Design review of an antibody Fv against an Asp23/Gls24 family protein

Target sequence: MAGELLQLARAASRAALAVEGVAALGTGRFAEAATYEGGEKVTGVVVKDGEVEVHVILSYPLPKPVPQIAGEVAERVSSDTGGRRATVVVEDLEVER

Starting Fv: VH: EVQLVESGGGLVQPKGSLKLSCAASGFTFSDYIMNWVRQAPGKGLEWVARIFGKRDDYVTYYADSVKDRFTISRDDSQSMLYLQMNNLKTEDTAMYYCVRRNFAYWGQGTSVTVSS VL: DIQMTQSPASLSASVGETVTITCRASGNIYNGLAWFQQKQGKSPQLLVYNADNLADGVPSRFSGSGSGTQYSLKINSLQPEDFGSYYCQHRKNVDSTFGGGTKLEIK

The target was an Asp23/Gls24 family envelope stress response protein from Rubrobacteraceae, or possibly one domain of it. All structures here are models, and every binding outcome was predicted from them rather than measured. Binder residues carry the prefix HC (heavy chain) or LC (light chain), and residues without a prefix belong to the target. Numbering runs sequentially along each chain and follows no antibody scheme.

In the starting model, HC CDR-H2 and the adjoining framework lay across the helical residues R14, L17 and A18 and the strand residues A24, L25 and E94. CDR-H1 and CDR-H3 reached the target's tail at E96 and R97. The light chain met A18, the loop residues E20 and L62 to K64, and a second helix at Q68 and E72. Each variant was built on the baseline, the best design up to that point, and compared with it.

Variant 1. HC Y32W replaced a CDR-H1 tyrosine that rested against R97. After this mutation, the binder was predicted to bind much more loosely. No reliable pose emerged, so the tryptophan's contacts were unknown. Its larger ring, which lacks the tyrosine hydroxyl, may have been a poor match for the target's tail.

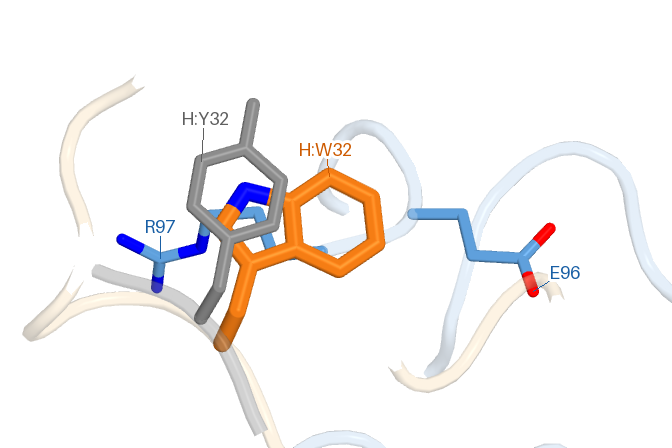
HC Y32W near target E96 and R97, overlaid on the earlier pose, with the old side chain in gray, the new one in orange and target residues in blue. The close-ups each come from a single predicted structure, whose polar contacts are dashed; the discussion ignores those that don't recur across predictions.

Variant 2. HC R101L changed a CDR-H3 arginine that hydrogen-bonded to S59 and the V22 backbone and lay against R97. The predicted outcome was a large loss of affinity. The complex could not be modeled with confidence. Leucine has neither arginine's reach nor its hydrogen-bond donors, and it probably suited this polar, partly acidic patch badly.

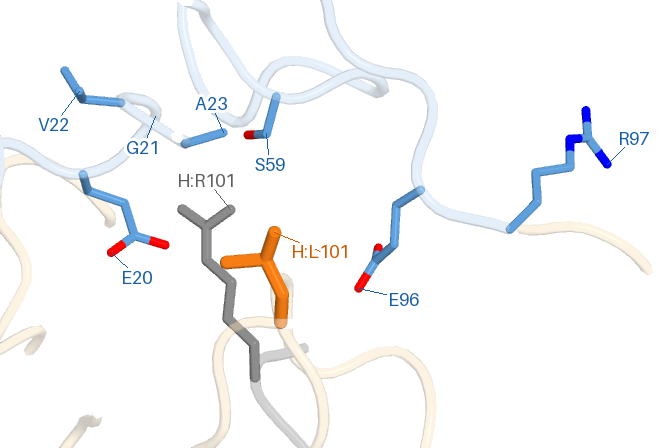
HC R101L with target residues including V22, S59, E96 and R97.

Variant 3. HC D56E lengthened a CDR-H2 aspartate that sat against L17 and A24 and hydrogen-bonded to the L25 backbone. The mutation made predicted binding weaker. The pose was uncertain, but since the charge was unchanged, the extra methylene was the likely difficulty.

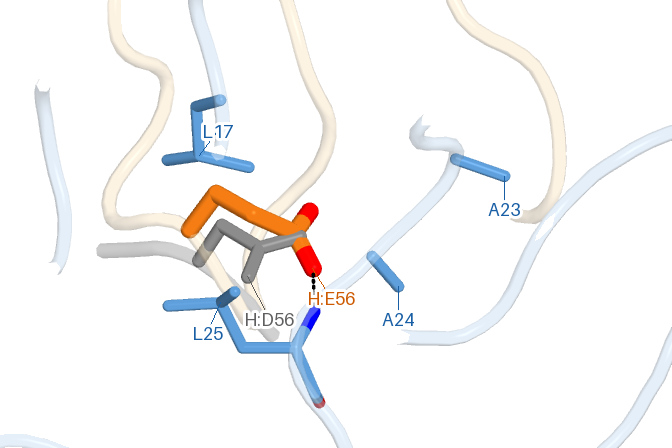
HC D56E with target L17, A23, A24 and L25.

Variant 4. HC R55T removed a CDR-H2 arginine that touched A24 and formed a salt bridge with E94, while lying close to the like-charged R97. Its modeled binding was judged far worse than the baseline's. No dependable pose was found. A short, neutral threonine cannot replace the salt bridge, and that loss presumably outweighed any relief from repulsion by R97.

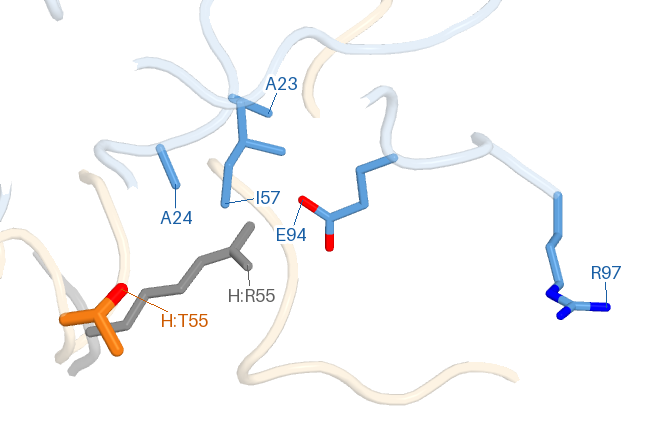
HC R55T with target residues including A24, E94 and R97.

Variant 5. HC D56A was combined with LC N31I. The aspartate contacted L17, A24 and the L25 backbone, whereas the CDR-L1 asparagine only grazed P63. This variant was expected to engage the target much less strongly than the baseline did, and its placement was unresolved. Alanine cannot make a side-chain hydrogen bond to L25, which offered a plausible reason, but the effects of the two mutations could not be separated.

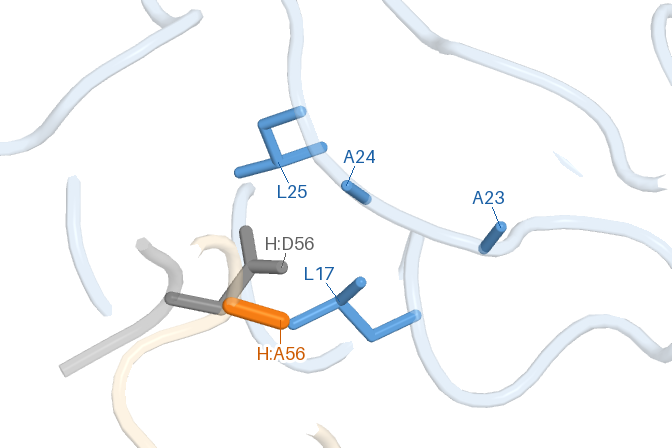
HC D56A with target L17, A23, A24 and L25.

Variant 6. HC D31L and HC V59L were made together. The CDR-H1 aspartate lay against R97, and the CDR-H2 valine made only light contact with R14 and L17. The prediction placed the pair below the baseline. Without a trustworthy pose, neither mutation could be singled out. Losing a negative charge beside R97 or adding bulk near the helix could each have contributed.

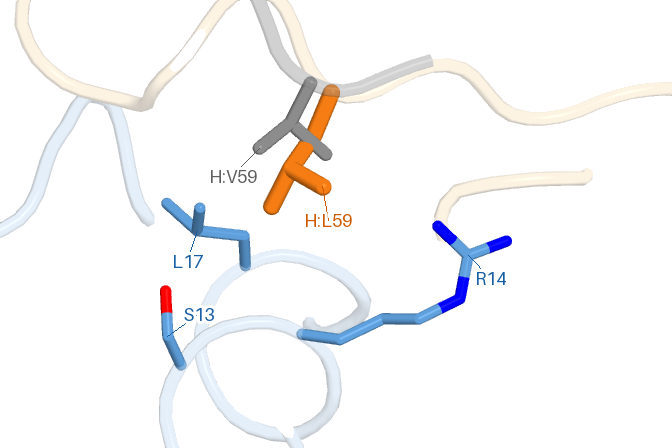
HC V59L with target S13, R14 and L17.

Variant 7. HC I33N was paired with LC N50F. The CDR-H1 isoleucine brushed A23 and R97, while the CDR-L2 asparagine touched P63 and hydrogen-bonded to the L62 backbone. After these mutations, the binder was predicted to bind more tightly, and both entered the baseline. LC F50 gave up the hydrogen bond and spread across P63, K64 and P65, whereas HC N33 only skimmed V22 and A23. HC Y32 and HC R100 also gained hydrogen bonds to the R97 backbone. Proline rings and the aliphatic part of lysine make a good surface for an aromatic ring, so the phenylalanine was a plausible source of the gain, although this variant alone could not establish that.

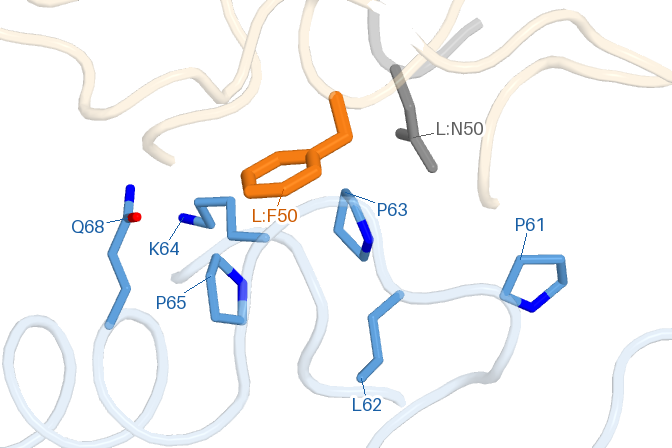
LC N50F with the target's P61 to P65 loop and Q68.

Variant 8. HC F52R put a charged side chain in place of the CDR-H2 phenylalanine that leaned on L17. The predicted outcome was a steep drop in affinity. The model did not settle on a pose. Arginine was probably a poor substitute for a nonpolar ring against leucine.

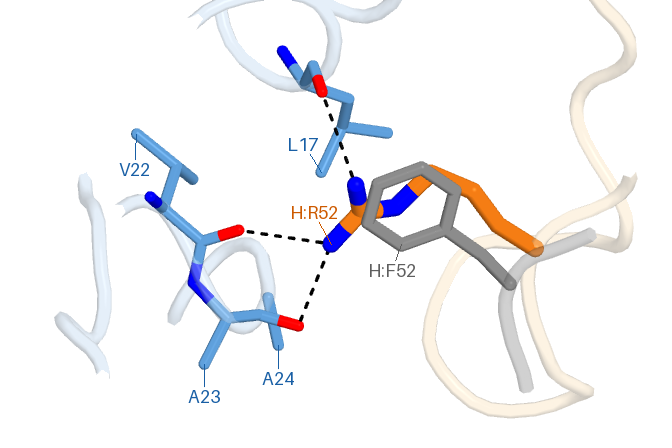
HC F52R with target L17, V22, A23 and A24.

Variant 9. HC F52R was next combined with HC G53R, changing both the ring against L17 and the neighboring glycine, which had no consistent target contact. Together they made predicted binding much weaker. In a shifted pose, HC R52 still touched L17 and hydrogen-bonded to the L17 and A23 backbone. HC R53 bonded to the A23 backbone and formed a salt bridge with E94, and HC V59 came against R14. However, HC D56 lost its contacts with A24 and L25, and HC R100 lost a salt bridge with E96. The new polar contacts apparently did not make up for those they displaced.

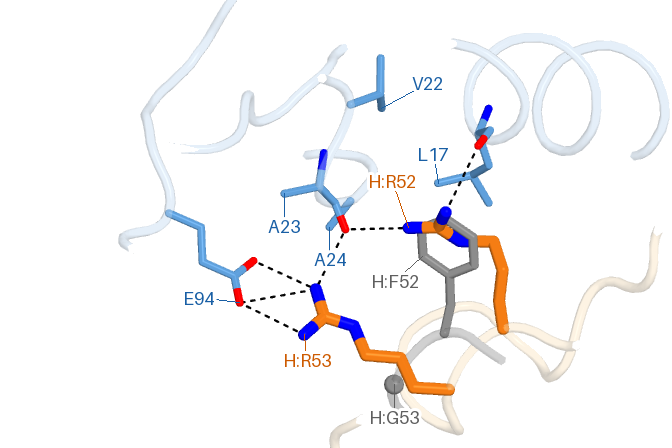
HC F52R and HC G53R with target L17, V22, A23, A24 and E94.

Variant 10. LC R91K exchanged one basic residue for another in CDR-L3. The arginine lay along E20, and its backbone hydrogen-bonded to K64. The variant's modeled binding was judged far worse, and no convincing pose was obtained. Because lysine keeps the charge, the position seemed to depend on arginine's length or its flat guanidinium group.

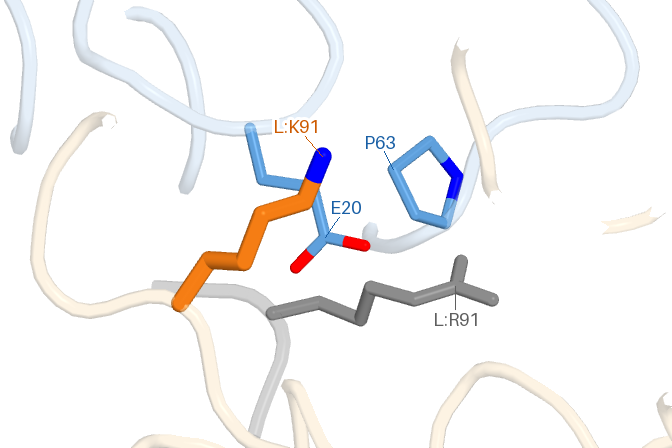
LC R91K with target E20 and P63.

Variant 11. HC G53R was tested alone, at the CDR-H2 glycine that made no lasting contact with the target. This variant was expected to engage the target far less strongly than the baseline did. Its pose was unreliable, but the result showed that the mutation was unfavorable even with HC F52 intact. Glycine may have provided room or a backbone conformation that the loop needed.

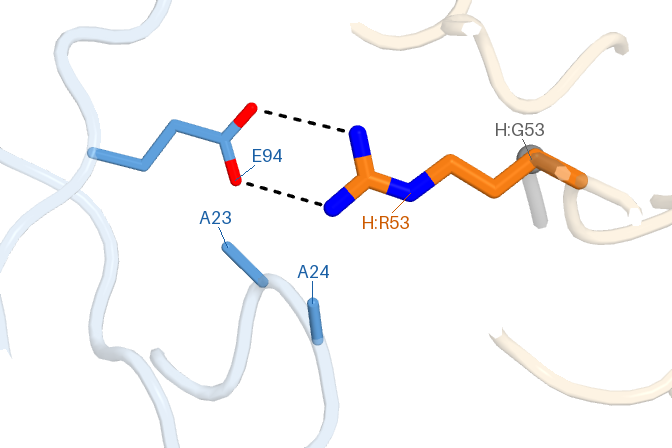
HC G53R with target A23, A24 and E94.

Variant 12. HC Y32F removed the hydroxyl from a tyrosine that, in this baseline, rested on E96 and hydrogen-bonded to the R97 backbone. The prediction ranked it below the baseline. The ring stayed on E96, and HC N102 also came against that residue, but the hydrogen bond to R97 was gone. Taken with the tryptophan result, this suggested that the position needed both tyrosine's ring size and its hydroxyl.

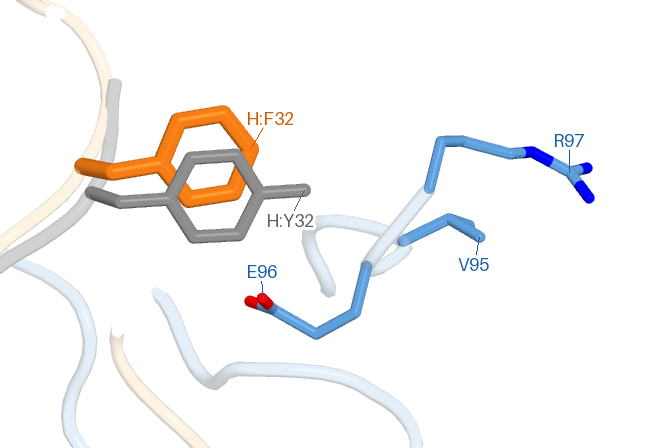
HC Y32F with target V95, E96 and R97.

Variant 13. HC F103Y added a hydroxyl to a CDR-H3 phenylalanine with no regular target contact. After this mutation, the binder was predicted to bind more tightly, and the variant became the baseline. The tyrosine made no regular contact either, so the contacts did not explain the gain. An indirect effect on the loop or on the pairing of the two chains was possible.

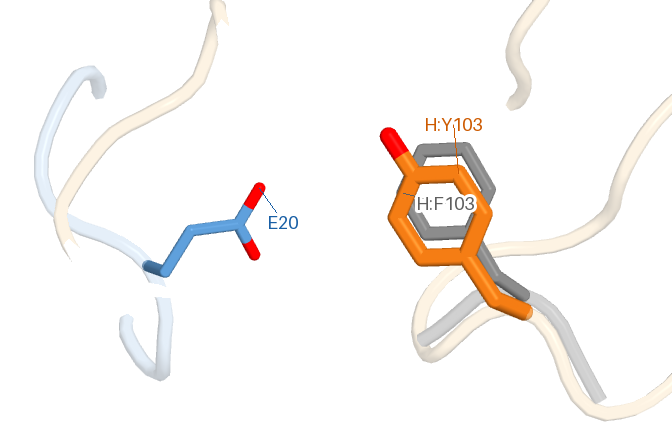
HC F103Y with target E20.

Variant 14. LC G32S gave a side chain to a CDR-L1 glycine that lightly touched P63 and K64. The predicted outcome was a gain of affinity, and the mutation was carried forward. The serine hydrogen-bonded to Q68, and LC Y30 traded its packing against Q68 for a hydrogen bond from its own backbone. HC Y32 picked up contact with E96, while LC Y49 lost contact with P61 and LC R91 with P63. A small hydroxyl appeared to suit the glutamine's amide well enough to offset the lost packing.

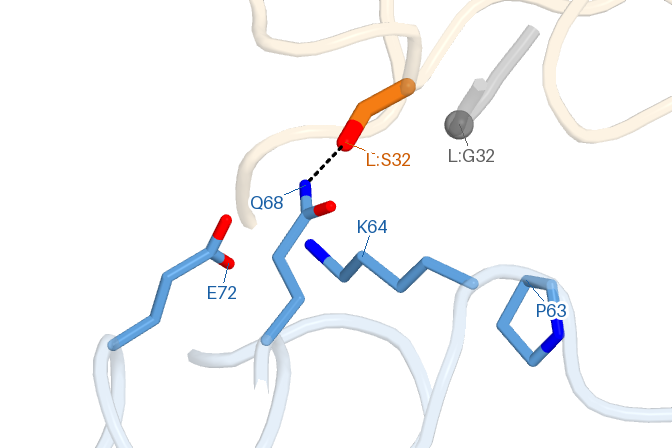
LC G32S with target P63, K64, Q68 and E72.

Variant 15. HC F52M replaced the ring against L17 with a flexible, nonpolar chain. The mutation made predicted binding weaker. Methionine still reached L17, and HC N33 gained a hydrogen bond to the A23 backbone. Since both methionine and arginine had fallen short here, L17 seemed best matched by a broad, rigid aromatic face.

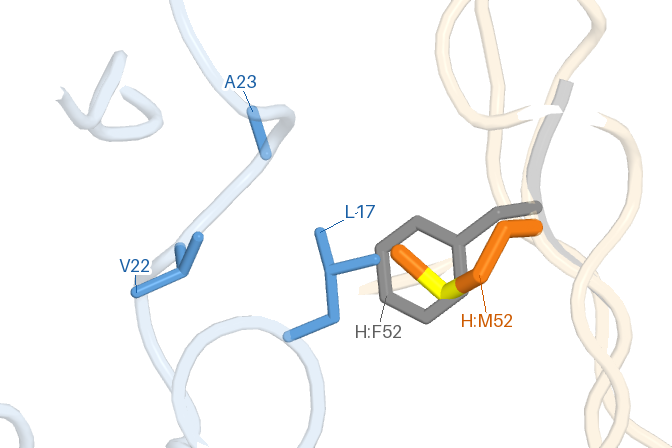
HC F52M with target L17, V22 and A23.

Variant 16. LC F50N restored the original asparagine where the phenylalanine now covered K64, P65 and Q68. Its modeled binding was judged far worse than the baseline's. The Fv adopted a different pose, with LC N50 against A24 and L25 and hydrogen-bonded to the L25 backbone. Because HC N33 was retained, this variant isolated the value of the phenylalanine, which probably helped hold the light chain on the proline-containing loop. The separate effect of HC I33N remained unknown.

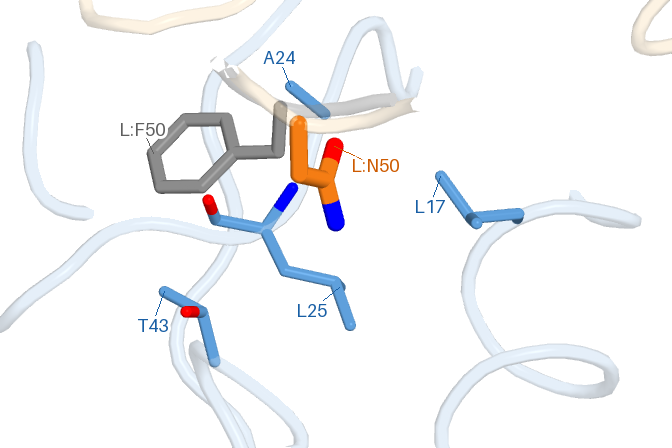
LC F50N in superposed models, with target L17, A24, L25 and T43.

Variant 17. HC D56E was made again on the newer baseline, where the aspartate still touched L17 and A24 and bonded to the L25 backbone. This variant was expected to engage the target much less strongly. Glutamate kept those contacts and also packed against L25. Its neighbor HC R55, however, left A24 and lost the E94 salt bridge, turning instead to T43 and the L25 backbone. The longer acid thus seemed to do its harm by displacing the arginine, consistent with the predicted cost of HC R55T.

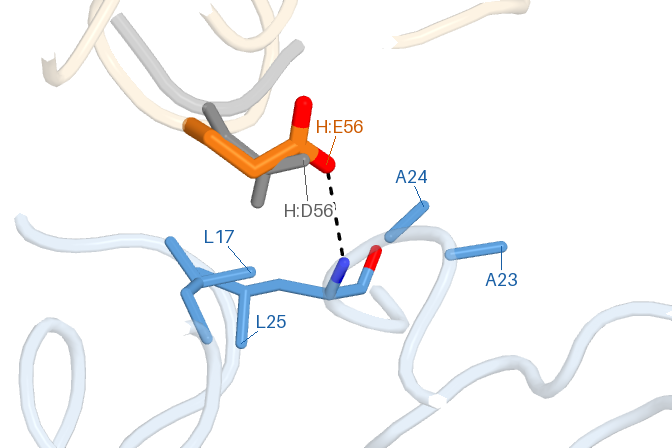
HC D56E with target L17, A23, A24 and L25.

Variant 18. HC G53R was also repeated on this baseline, replacing a glycine that still had no stable target contact. The prediction placed it far below the baseline, with no well-defined pose. Every variant with arginine here had fared badly, which again suggested that this part of CDR-H2 could not accommodate a long, charged side chain.

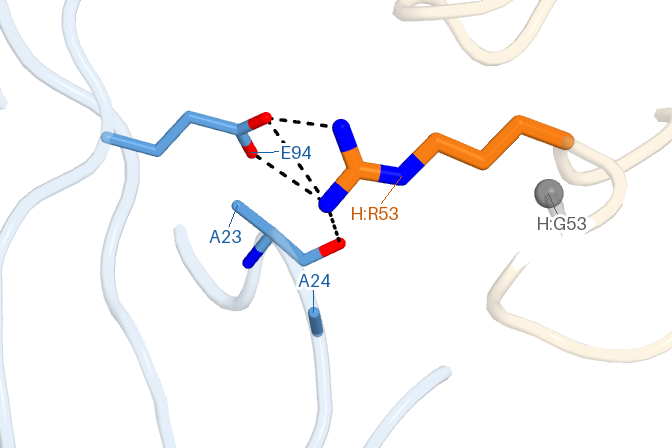
HC G53R with target A23, A24 and E94.

The best design overall was variant 14, which carried HC I33N, HC F103Y, LC G32S and LC N50F. It was predicted to bind far better than the starting Fv, and its interface was modeled with confidence.

Final Fv: VH: EVQLVESGGGLVQPKGSLKLSCAASGFTFSDYNMNWVRQAPGKGLEWVARIFGKRDDYVTYYADSVKDRFTISRDDSQSMLYLQMNNLKTEDTAMYYCVRRNYAYWGQGTSVTVSS VL: DIQMTQSPASLSASVGETVTITCRASGNIYNSLAWFQQKQGKSPQLLVYFADNLADGVPSRFSGSGSGTQYSLKINSLQPEDFGSYYCQHRKNVDSTFGGGTKLEIK

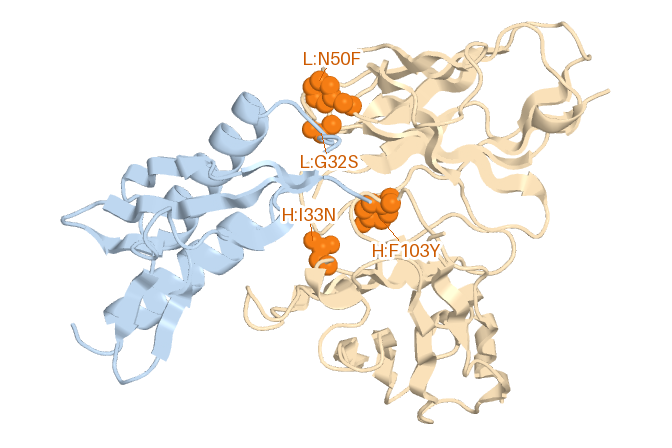
The final complex, with the target in pale blue, the binder in pale orange and the side chains that differ from the start as orange spheres.

The predictions favored a binder that met the target's acidic residues with arginines. In the final model, HC R55 paired with E94, HC R100 with E96, HC R101 with both, and HC R50 with E20, against which LC R91 also packed. Of these, HC R55, HC R101 and LC R91 were tested, and each replacement carried a large predicted cost, even the change to lysine.

The nonpolar surfaces favored aromatic rings: HC F52 on L17, and LC F50 across K64, P65 and Q68. Polar positions favored side chains of a particular size, with HC Y32 bonding to the R97 backbone, the short HC D56 to the L25 backbone, and the small LC S32 to Q68. HC Y103 was preferred to phenylalanine for reasons the contacts left open. HC Y61 on the R14 to A18 helix, HC N102 at S59 and E96, and LC V94 at A18 also contributed contacts but were never varied.

The predictions argued against arginine at HC 52 or HC 53, a longer acid at HC 56, other aromatics at HC 32, and giving up the ring at HC 52 or LC 50. In CDR-H2 especially, added contacts were no benefit when they came at the expense of the E94 salt bridge from HC R55 or the hold of HC D56 on L25.